The target is a putative LRR receptor-like serine/threonine-protein kinase from Prunus yedoensis var. nudiflora, possibly just one domain of it.

Target sequence: MEFLGIVCGHQHKRVTVLDLQSRQLKGRLSPHIGNLSFVRTLHLQNNSFSSNIPQEIGHLFRLRKLDLGNSFFSGDIPVNISLCSSLEYLGLVGNNLSGKLPAEIGSLSMLQVLYARTI

Starting minibinder: MLYRVGDLLDKFDPNGELPIANSGVVVKKGEIFKLEFDPEKNTATLTVANEKKEILRIYIFKREKDGKYRLIKKYV

Modelled complex:
Amino acid sequence: MEFLGIVCGHQHKRVTVLDLQSRQLKGRLSPHIGNLSFVRTLHLQNNSFSSNIPQEIGHLFRLRKLDLGNSFFSGDIPVNISLCSSLEYLGLVGNNLSGKLPAEIGSLSMLQVLYARTI
Amino acid sequence: MLYRVGDLLDKFDPNGELPIANSGVVVKKGEIFKLEFDPEKNTATLTVANEKKEILRIYIFKREKDGKYRLIKKYV
Repeated sequence: MEFLGIVCGHQHKRVTVLDLQSRQLKGRLSPHIGNLSFVRTLHLQNNSFSSNIPQEIGHLFRLRKLDLGNSFFSGDIPVNISLCSSLEYLGLVGNNLSGKLPAEIGSLSMLQVLYARTI
Repeated sequence: MLYRVGDLLDKFDPNGELPIANSGVVVKKGEIFKLEFDPEKNTATLTVANEKKEILRIYIFKREKDGKYRLIKKYV
């Protein structure tokens, strides 16, 4: 089943692109997001999540693009984001995040774009 | 890979400021920033904006042979 914003892998019907931007989504971003191990692009910007960013995001070891902008995420940026060693883009602007950028972000050797707000 | 975000990011100041590359450049508390690497030119561009996403200033850094970044241009 293809929904708008879901792209399956060529040979396995695994989700590789999950694009749910601007869908008026609310509530908690589930820790089960970390079970989508084939995901390379996760676009969740422009929604109304009211939760922390789950530490399980770090399980997405193939992730290249993560955009969580304008979505009211709260709490700290999880240090486990540094486990996404293929990450090329990280967008965090427009949230209610607290705390410092974790120093572990510096280990993301593939990162080309960091878009964030100091707090 | 020779371009790392951590090479540009100094420790946070307790007042919420983010010093960049030991260069005197600081992202102030509450400011939005975008840090972009161009691995072909070996440069990093820092764009700083206010809450309304209006650009306040832009800095360009060059990565030197020793792995440190040097500020080579700024626009205010």

Every structure here is a computational estimate, as is every gain, loss or neutral effect, and nothing has been measured.

The first candidate makes the binder changes Arg4Tyr, Gly6Glu and Ile32Leu, and predicted binding is much weaker. In the starting design, helical Arg4 hydrogen-bonds to the backbone of target Gly106 and rests against Ser109, while Gly6 grazes that same glycine. Ile32, in the binder's third strand, lies against target Val93, Tyr115 and Arg117. The candidate has no reliable modelled placement, so the damage can't be traced to one change.

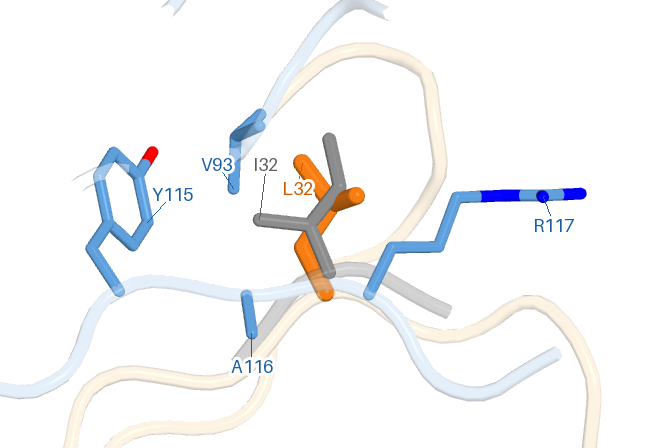
Ile32Leu near target Val93, Tyr115, Ala116 and Arg117, with the old side chain gray, the new one orange and target residues blue. These views use one predicted model apiece and draw its polar contacts as dashes; the text goes by what most predictions agree on, which may be fewer bonds.

Glu31Asp with Lys34Pro gives a large predicted loss. Binder Glu31, in a loop, makes a backbone hydrogen bond with target Thr118, and Lys34, in the third strand, leans on target Val113 and Tyr115. No trustworthy complex emerges. Proline lacks a backbone NH and fits poorly in strands, so it is a reasonable suspect.

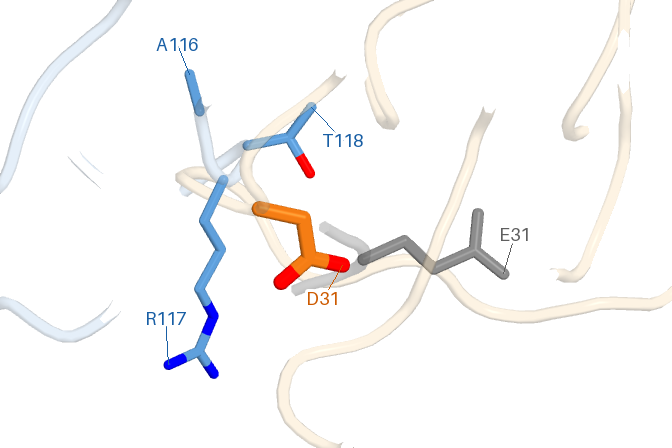
Glu31Asp laid onto the earlier design's pose, beside target Ala116, Arg117 and Thr118.

Pairing Leu18Ile with Ile32Leu is expected to hurt badly. Leu18, in the binder's second strand, originally touches target Thr118, but the candidate's position on the target is uncertain. Ile32Leu now appears in two large losses. Its site may prefer isoleucine's strand-friendly beta branch, though the change is never tested alone.

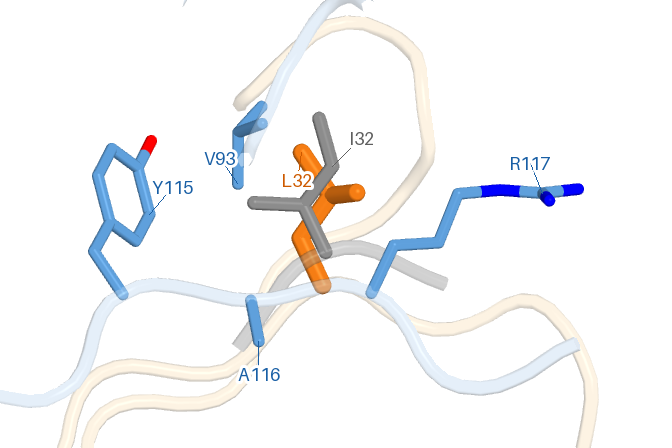
Ile32Leu with target Val93, Tyr115, Ala116 and Arg117.

With Leu35Met and Phe37Gln, computed binding goes down. These third-strand residues keep their backbone hydrogen bonds to target Leu114 and Gln112 respectively, and the new glutamine also settles against Gln112. The contacts don't account for the drop.

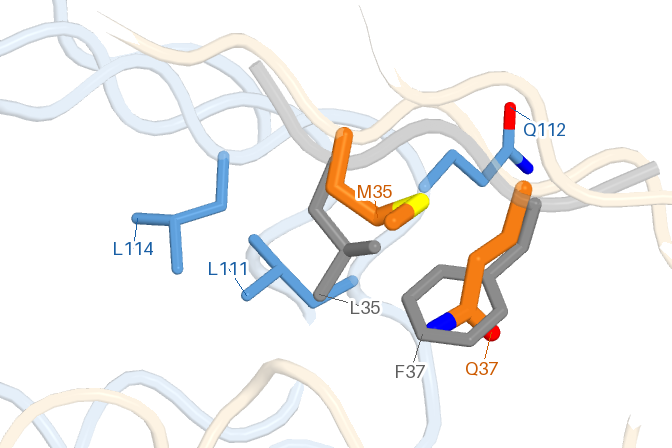
Leu35Met and Phe37Gln beside target Leu111, Gln112 and Leu114.

Pro19Tyr, Leu35Ile and Glu36Lys together bring a predicted gain. Binder position 19, in the second strand, has no lasting target contact before or after. Ile35 keeps the backbone bond to target Leu114, and Lys36 touches target Val113 as the glutamate did. With those contacts unchanged, one possibility is that removing a proline and adding a beta-branched residue steadies the binder's strands. All three changes carry forward, making this the current lead.

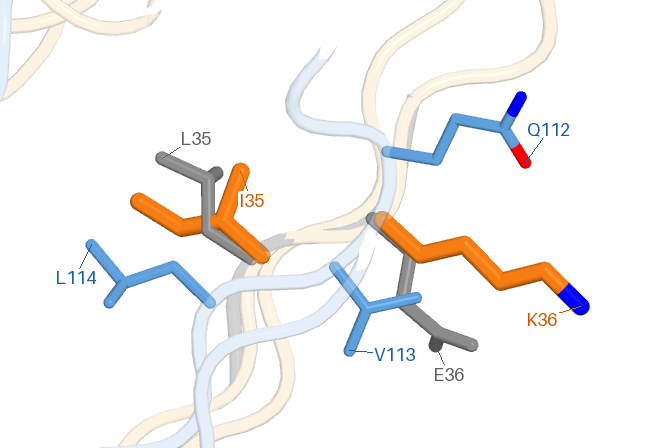
Leu35Ile and Glu36Lys next to target Gln112, Val113 and Leu114.

Lys29Met plus Phe33Gly sends computed binding sharply down. In the current lead, loop residue Lys29 meets target Ile119. Third-strand Phe33 spreads across target Leu101, Leu114, Ala116, Arg117 and Thr118, with a backbone bond to Ala116. Glycine offers nothing to cover that partly hydrophobic patch, which may be why no convincing complex forms.

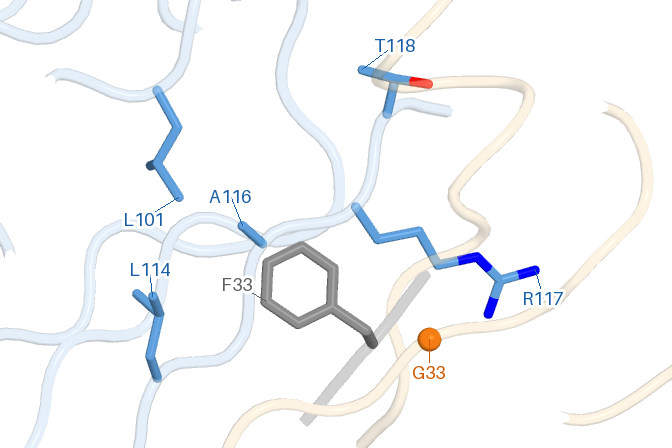
Phe33Gly among target Leu101, Leu114, Ala116, Arg117 and Thr118.

Tyr3Phe, Phe33Glu and Lys34Glu make predicted binding far weaker. Binder Tyr3, in the N-terminal loop, had a backbone bond with target Ser109, but the new binding arrangement can't be determined. Replacing the ring at 33 with a charge beside the target's leucines is plausibly costly, although the other changes may contribute.

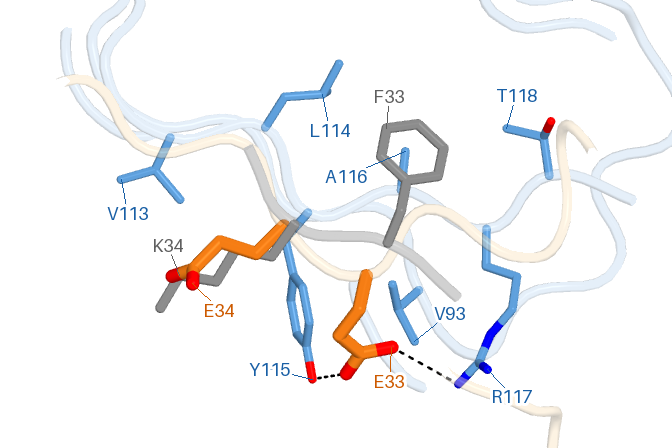
Phe33Glu and Lys34Glu with target Val93 and the stretch from Val113 to Thr118.

Tyr3His with Phe37Ala leaves computed binding about level. His3 gives up the bond to target Ser109 and only brushes Leu111 and Gln112, while binder Val5 gains a backbone bond to target Leu111. Ala37 loses the phenylalanine's contact with target Gln112 but keeps the backbone bond, suggesting that the main chain matters more here than the ring. The current lead stays.

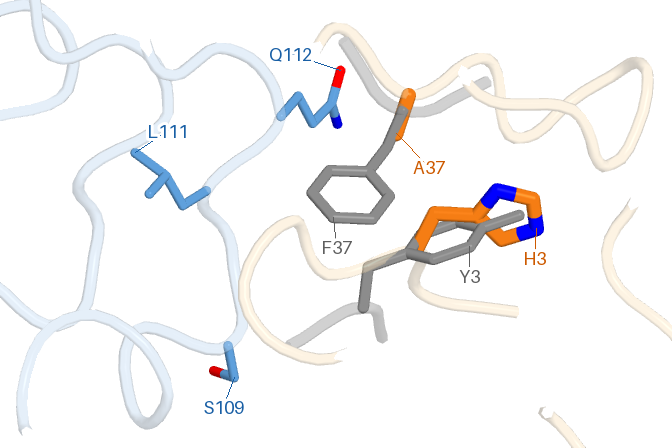
Tyr3His and Phe37Ala near target Ser109, Leu111 and Gln112.

Combining Tyr3Asn, Gly16Ile and Lys29His is expected to hurt. Asn3 has no persistent target contact, and second-strand Ile16 loses the glycine's faint touch on target Thr118 and Ile119. His29 stays against target Ile119 and adds a hydrogen bond to its backbone, which apparently isn't enough to compensate.

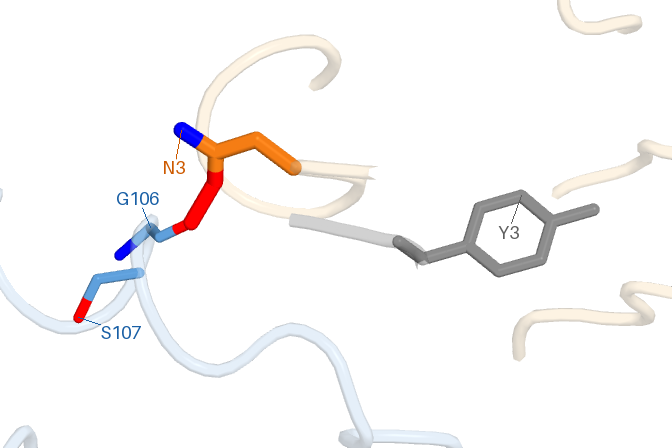
Tyr3Asn near target Gly106 and Ser107, with the old binder laid onto the new pose.

Lys29Thr, Phe33Met and Lys53Tyr produce a predicted loss. Thr29 still meets target Ile119. In another binder loop, Tyr53 turns slight contacts into a hydrogen bond with target Asn70 and packing against Val93. Met33, however, retains only its backbone bond to target Ala116. As with glycine and glutamate, the likely problem is the loss of phenylalanine's broad, flat surface, which even a hydrophobic methionine doesn't replace.

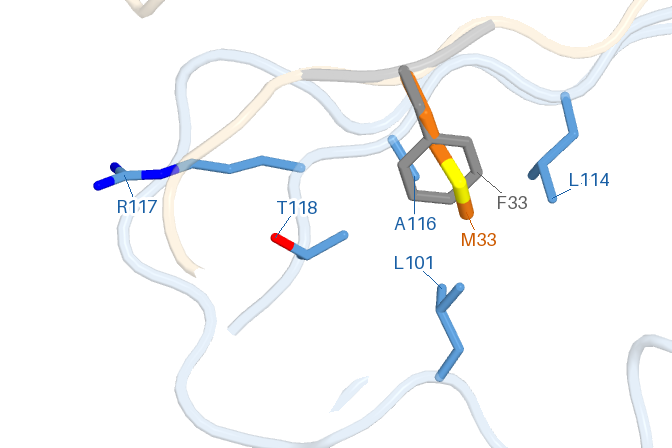
Phe33Met with target Leu101, Leu114, Ala116, Arg117 and Thr118.

For Leu2Lys with Val5Ile, predicted binding is stronger. In the binder's first helix, Val5 touched target Leu111, whereas the larger Ile5 also reaches Gly106 and Leu114, perhaps filling this hydrophobic spot better. Binder Tyr3 gains a hydrogen bond to target Gln112. That comes with some cost: binder residues 2 and 4 both leave target Ser109, and binder Phe12 leaves target Lys100. Both changes join the current lead.

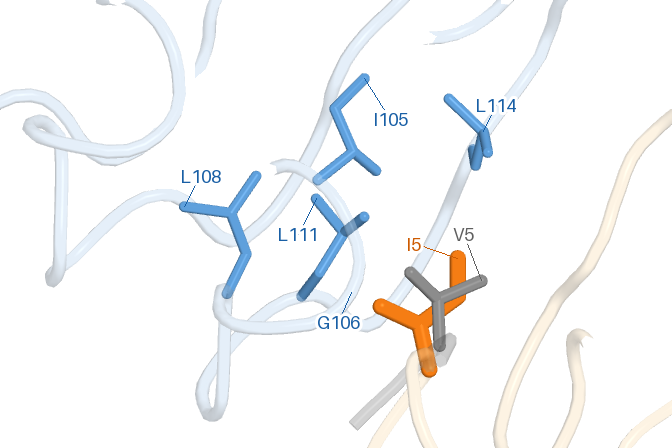
Val5Ile among target Ile105, Gly106, Leu108, Leu111 and Leu114.

Ile32Trp and Lys36Met cause a steep fall in computed binding. Trp32 keeps target Val93 and Arg117 but trades Tyr115 for Gly94. Met36 still touches target Val113, and binder Ile5 picks up target Ile105. Together with the leucine candidates, this suggests that position 32 needs a particular shape, and that being hydrophobic isn't sufficient.

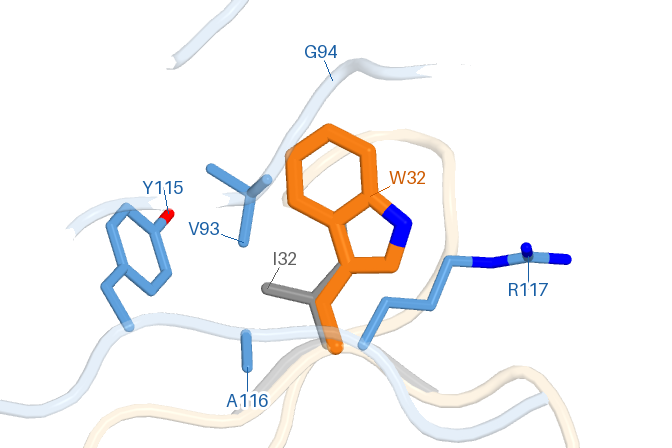
Ile32Trp beside target Val93, Gly94, Tyr115, Ala116 and Arg117.

Ile5Asn with Lys34Glu is a large predicted loss. Position 5 exchanges its packing for hydrogen bonds to the backbone of target Gly106, Leu108 and Leu111, and binder Tyr3 loses its hold on target Met110 and Gln112. Glu34 keeps the lysine's contacts with target Val113 and Tyr115. The new polar bonds may repay neither the lost hydrophobic contact nor the cost of shedding water, though the charge reversal could matter too.

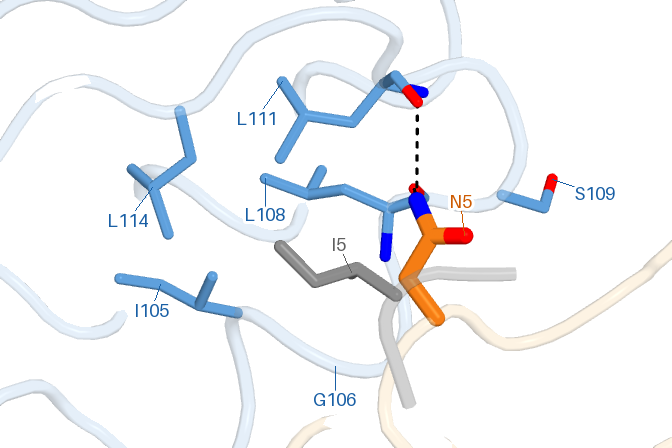
Ile5Asn with target Ile105, Gly106, Leu108, Ser109, Leu111 and Leu114.

After Leu18Met and Lys34Met, predicted binding is weaker. Met18 skims target Leu101 as well as Thr118, and Met34 remains against target Val113 and Tyr115. The visible losses lie elsewhere: binder Tyr3 drops its hydrogen bond to target Gln112, and binder Ile5 and Gly6 lose their contacts with target Gly106. The link to the methionines is unclear.

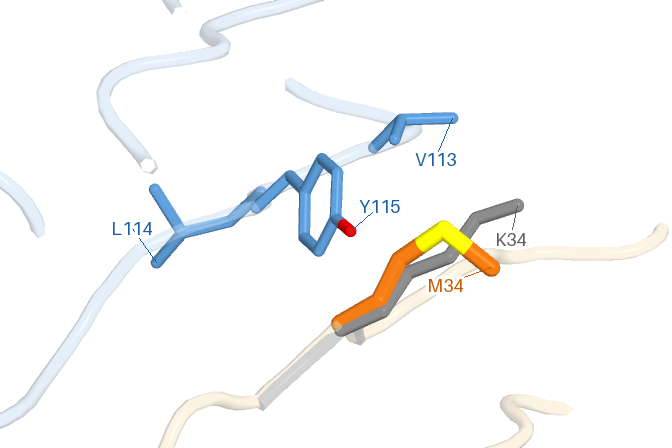
Lys34Met alongside target Val113, Leu114 and Tyr115.

Phe12Met together with Lys36Leu lowers computed binding. Phe12, in the binder's first strand, sat against target Leu101 and Ala103, but the methionine meets Lys100 and Thr118 instead. Leu36 only grazes target Gln112 and Val113. Binder Ile5 also loses target Gly106 and Leu114, and binder Tyr3 its bond to target Gln112, so the fit seems to loosen beyond the changed sites.

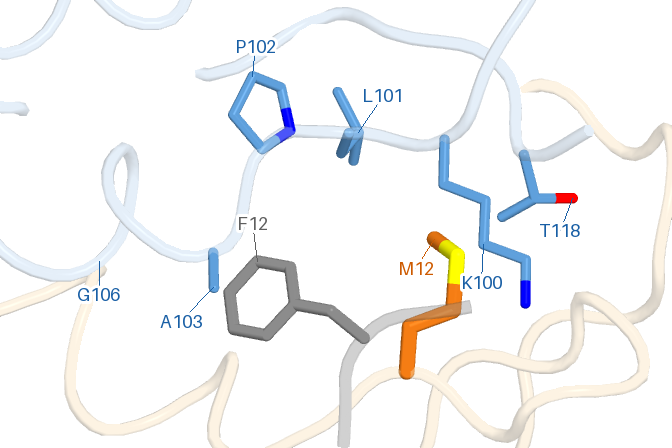
Phe12Met near target Lys100, Leu101, Pro102, Ala103, Gly106 and Thr118.

Gly6Pro and Phe12Asp are expected to hurt. Pro6 presses against target Gly106 and Leu108 but loses the glycine's backbone bond to Gly106, consistent with proline's missing NH. Asp12 leaves target Leu101 and Ala103 for Lys100. Binder Ile5 shifts from target Gly106 and Leu114 toward Gln112, while binder Tyr3 again loses its hydrogen bond. Both replacements for Phe12 give up the same nonpolar patch, which may contribute to both losses.

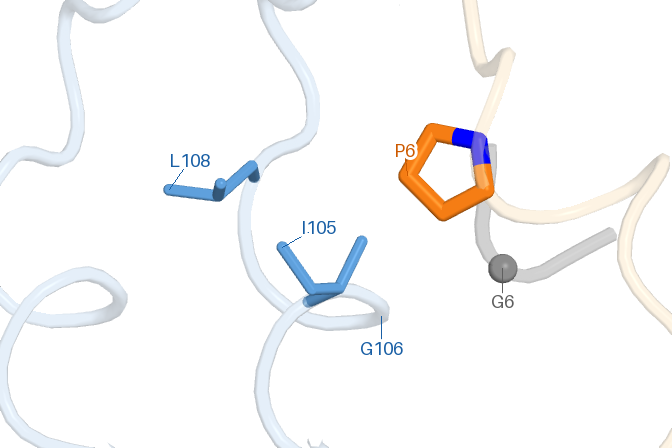
Gly6Pro beside target Ile105, Gly106 and Leu108.

With Tyr3Phe and Ile5Val, computed binding drops. Lacking the hydroxyl, Phe3 loses the hydrogen bond to target Gln112 and only skims the target from Leu108 to Leu111. Val5 keeps target Leu111 and Leu114 but no longer reaches Gly106. Binder Arg4, Leu18 and Lys53 gain contacts with target Ser109, Thr118 and Asn70 respectively, seemingly too little to make up the difference.

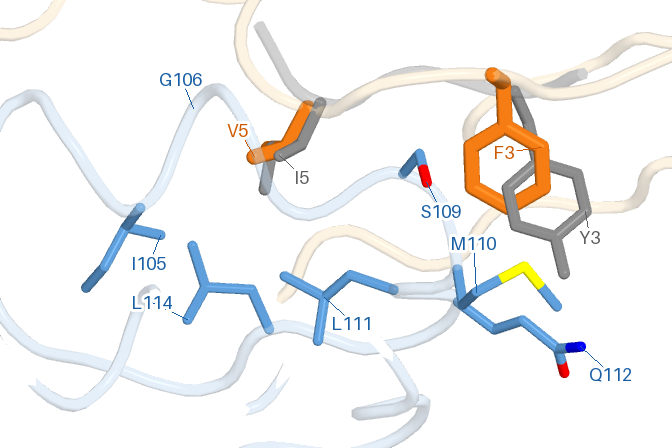
Ile5Val and Tyr3Phe with target Ile105, Gly106, Ser109 through Gln112, and Leu114.

Tyr3Arg with Gly30Ala is expected to help. Arg3 lies against target Ser109, giving up the tyrosine's contacts with Met110 and Gln112. In the loop before the binder's third strand, Ala30 keeps a backbone hydrogen bond to target Thr118 but loses the one to Arg117. Binder Lys53 gains a hydrogen bond to target Asn70. These trades don't clearly explain the gain, though alanine might stiffen the loop. Both changes are kept.

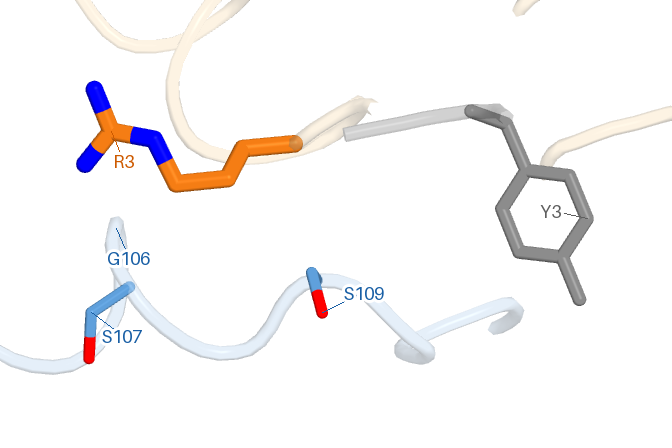
Tyr3Arg near target Gly106, Ser107 and Ser109, with the old binder laid onto the new pose.

That candidate is the best overall, carrying Leu2Lys, Tyr3Arg, Val5Ile, Pro19Tyr, Gly30Ala, Leu35Ile and Glu36Lys. Its interface is confidently modelled, and its predicted binding is far stronger than the starting design's.

Final sequence: MKRRIGDLLDKFDPNGELYIANSGVVVKKAEIFKIKFDPEKNTATLTVANEKKEILRIYIFKREKDGKYRLIKKYV

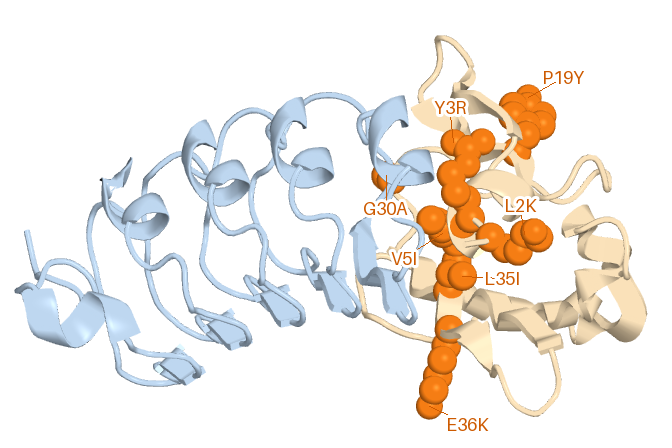
The final complex, with the target pale blue, the binder pale orange and side chains that differ from the start as orange spheres.

For this target, the predictions favor a binder strand paired edge to edge with the target's own. Binder residues 31, 33, 35 and 37 make backbone bonds to target Thr118, Ala116, Leu114 and Gln112, and the preceding loop also grips Thr118. Along that strand, the preferred side chains are isoleucine at 32 against target Val93, Tyr115 and Arg117, an aromatic ring at 33 over target Leu101 and Leu114, and lysines at 34 and 36 by target Val113. Isoleucine works at 35, and 37 appears to tolerate a small residue.

Around the strand, the models favor hydrophobic Ile5 at target Leu111 and aromatic Phe12 at target Leu101 and Ala103. Binder Glu51 supplies a salt bridge to target Arg117, and binder Lys53 a hydrogen bond to target Asn70.

Since every change comes with companions, the cautions are inferences. The predictions argue against replacing Phe12, Ile32, Phe33 or Lys34, putting proline in the paired strand, or trading hydrophobic packing at position 5 for polar bonds.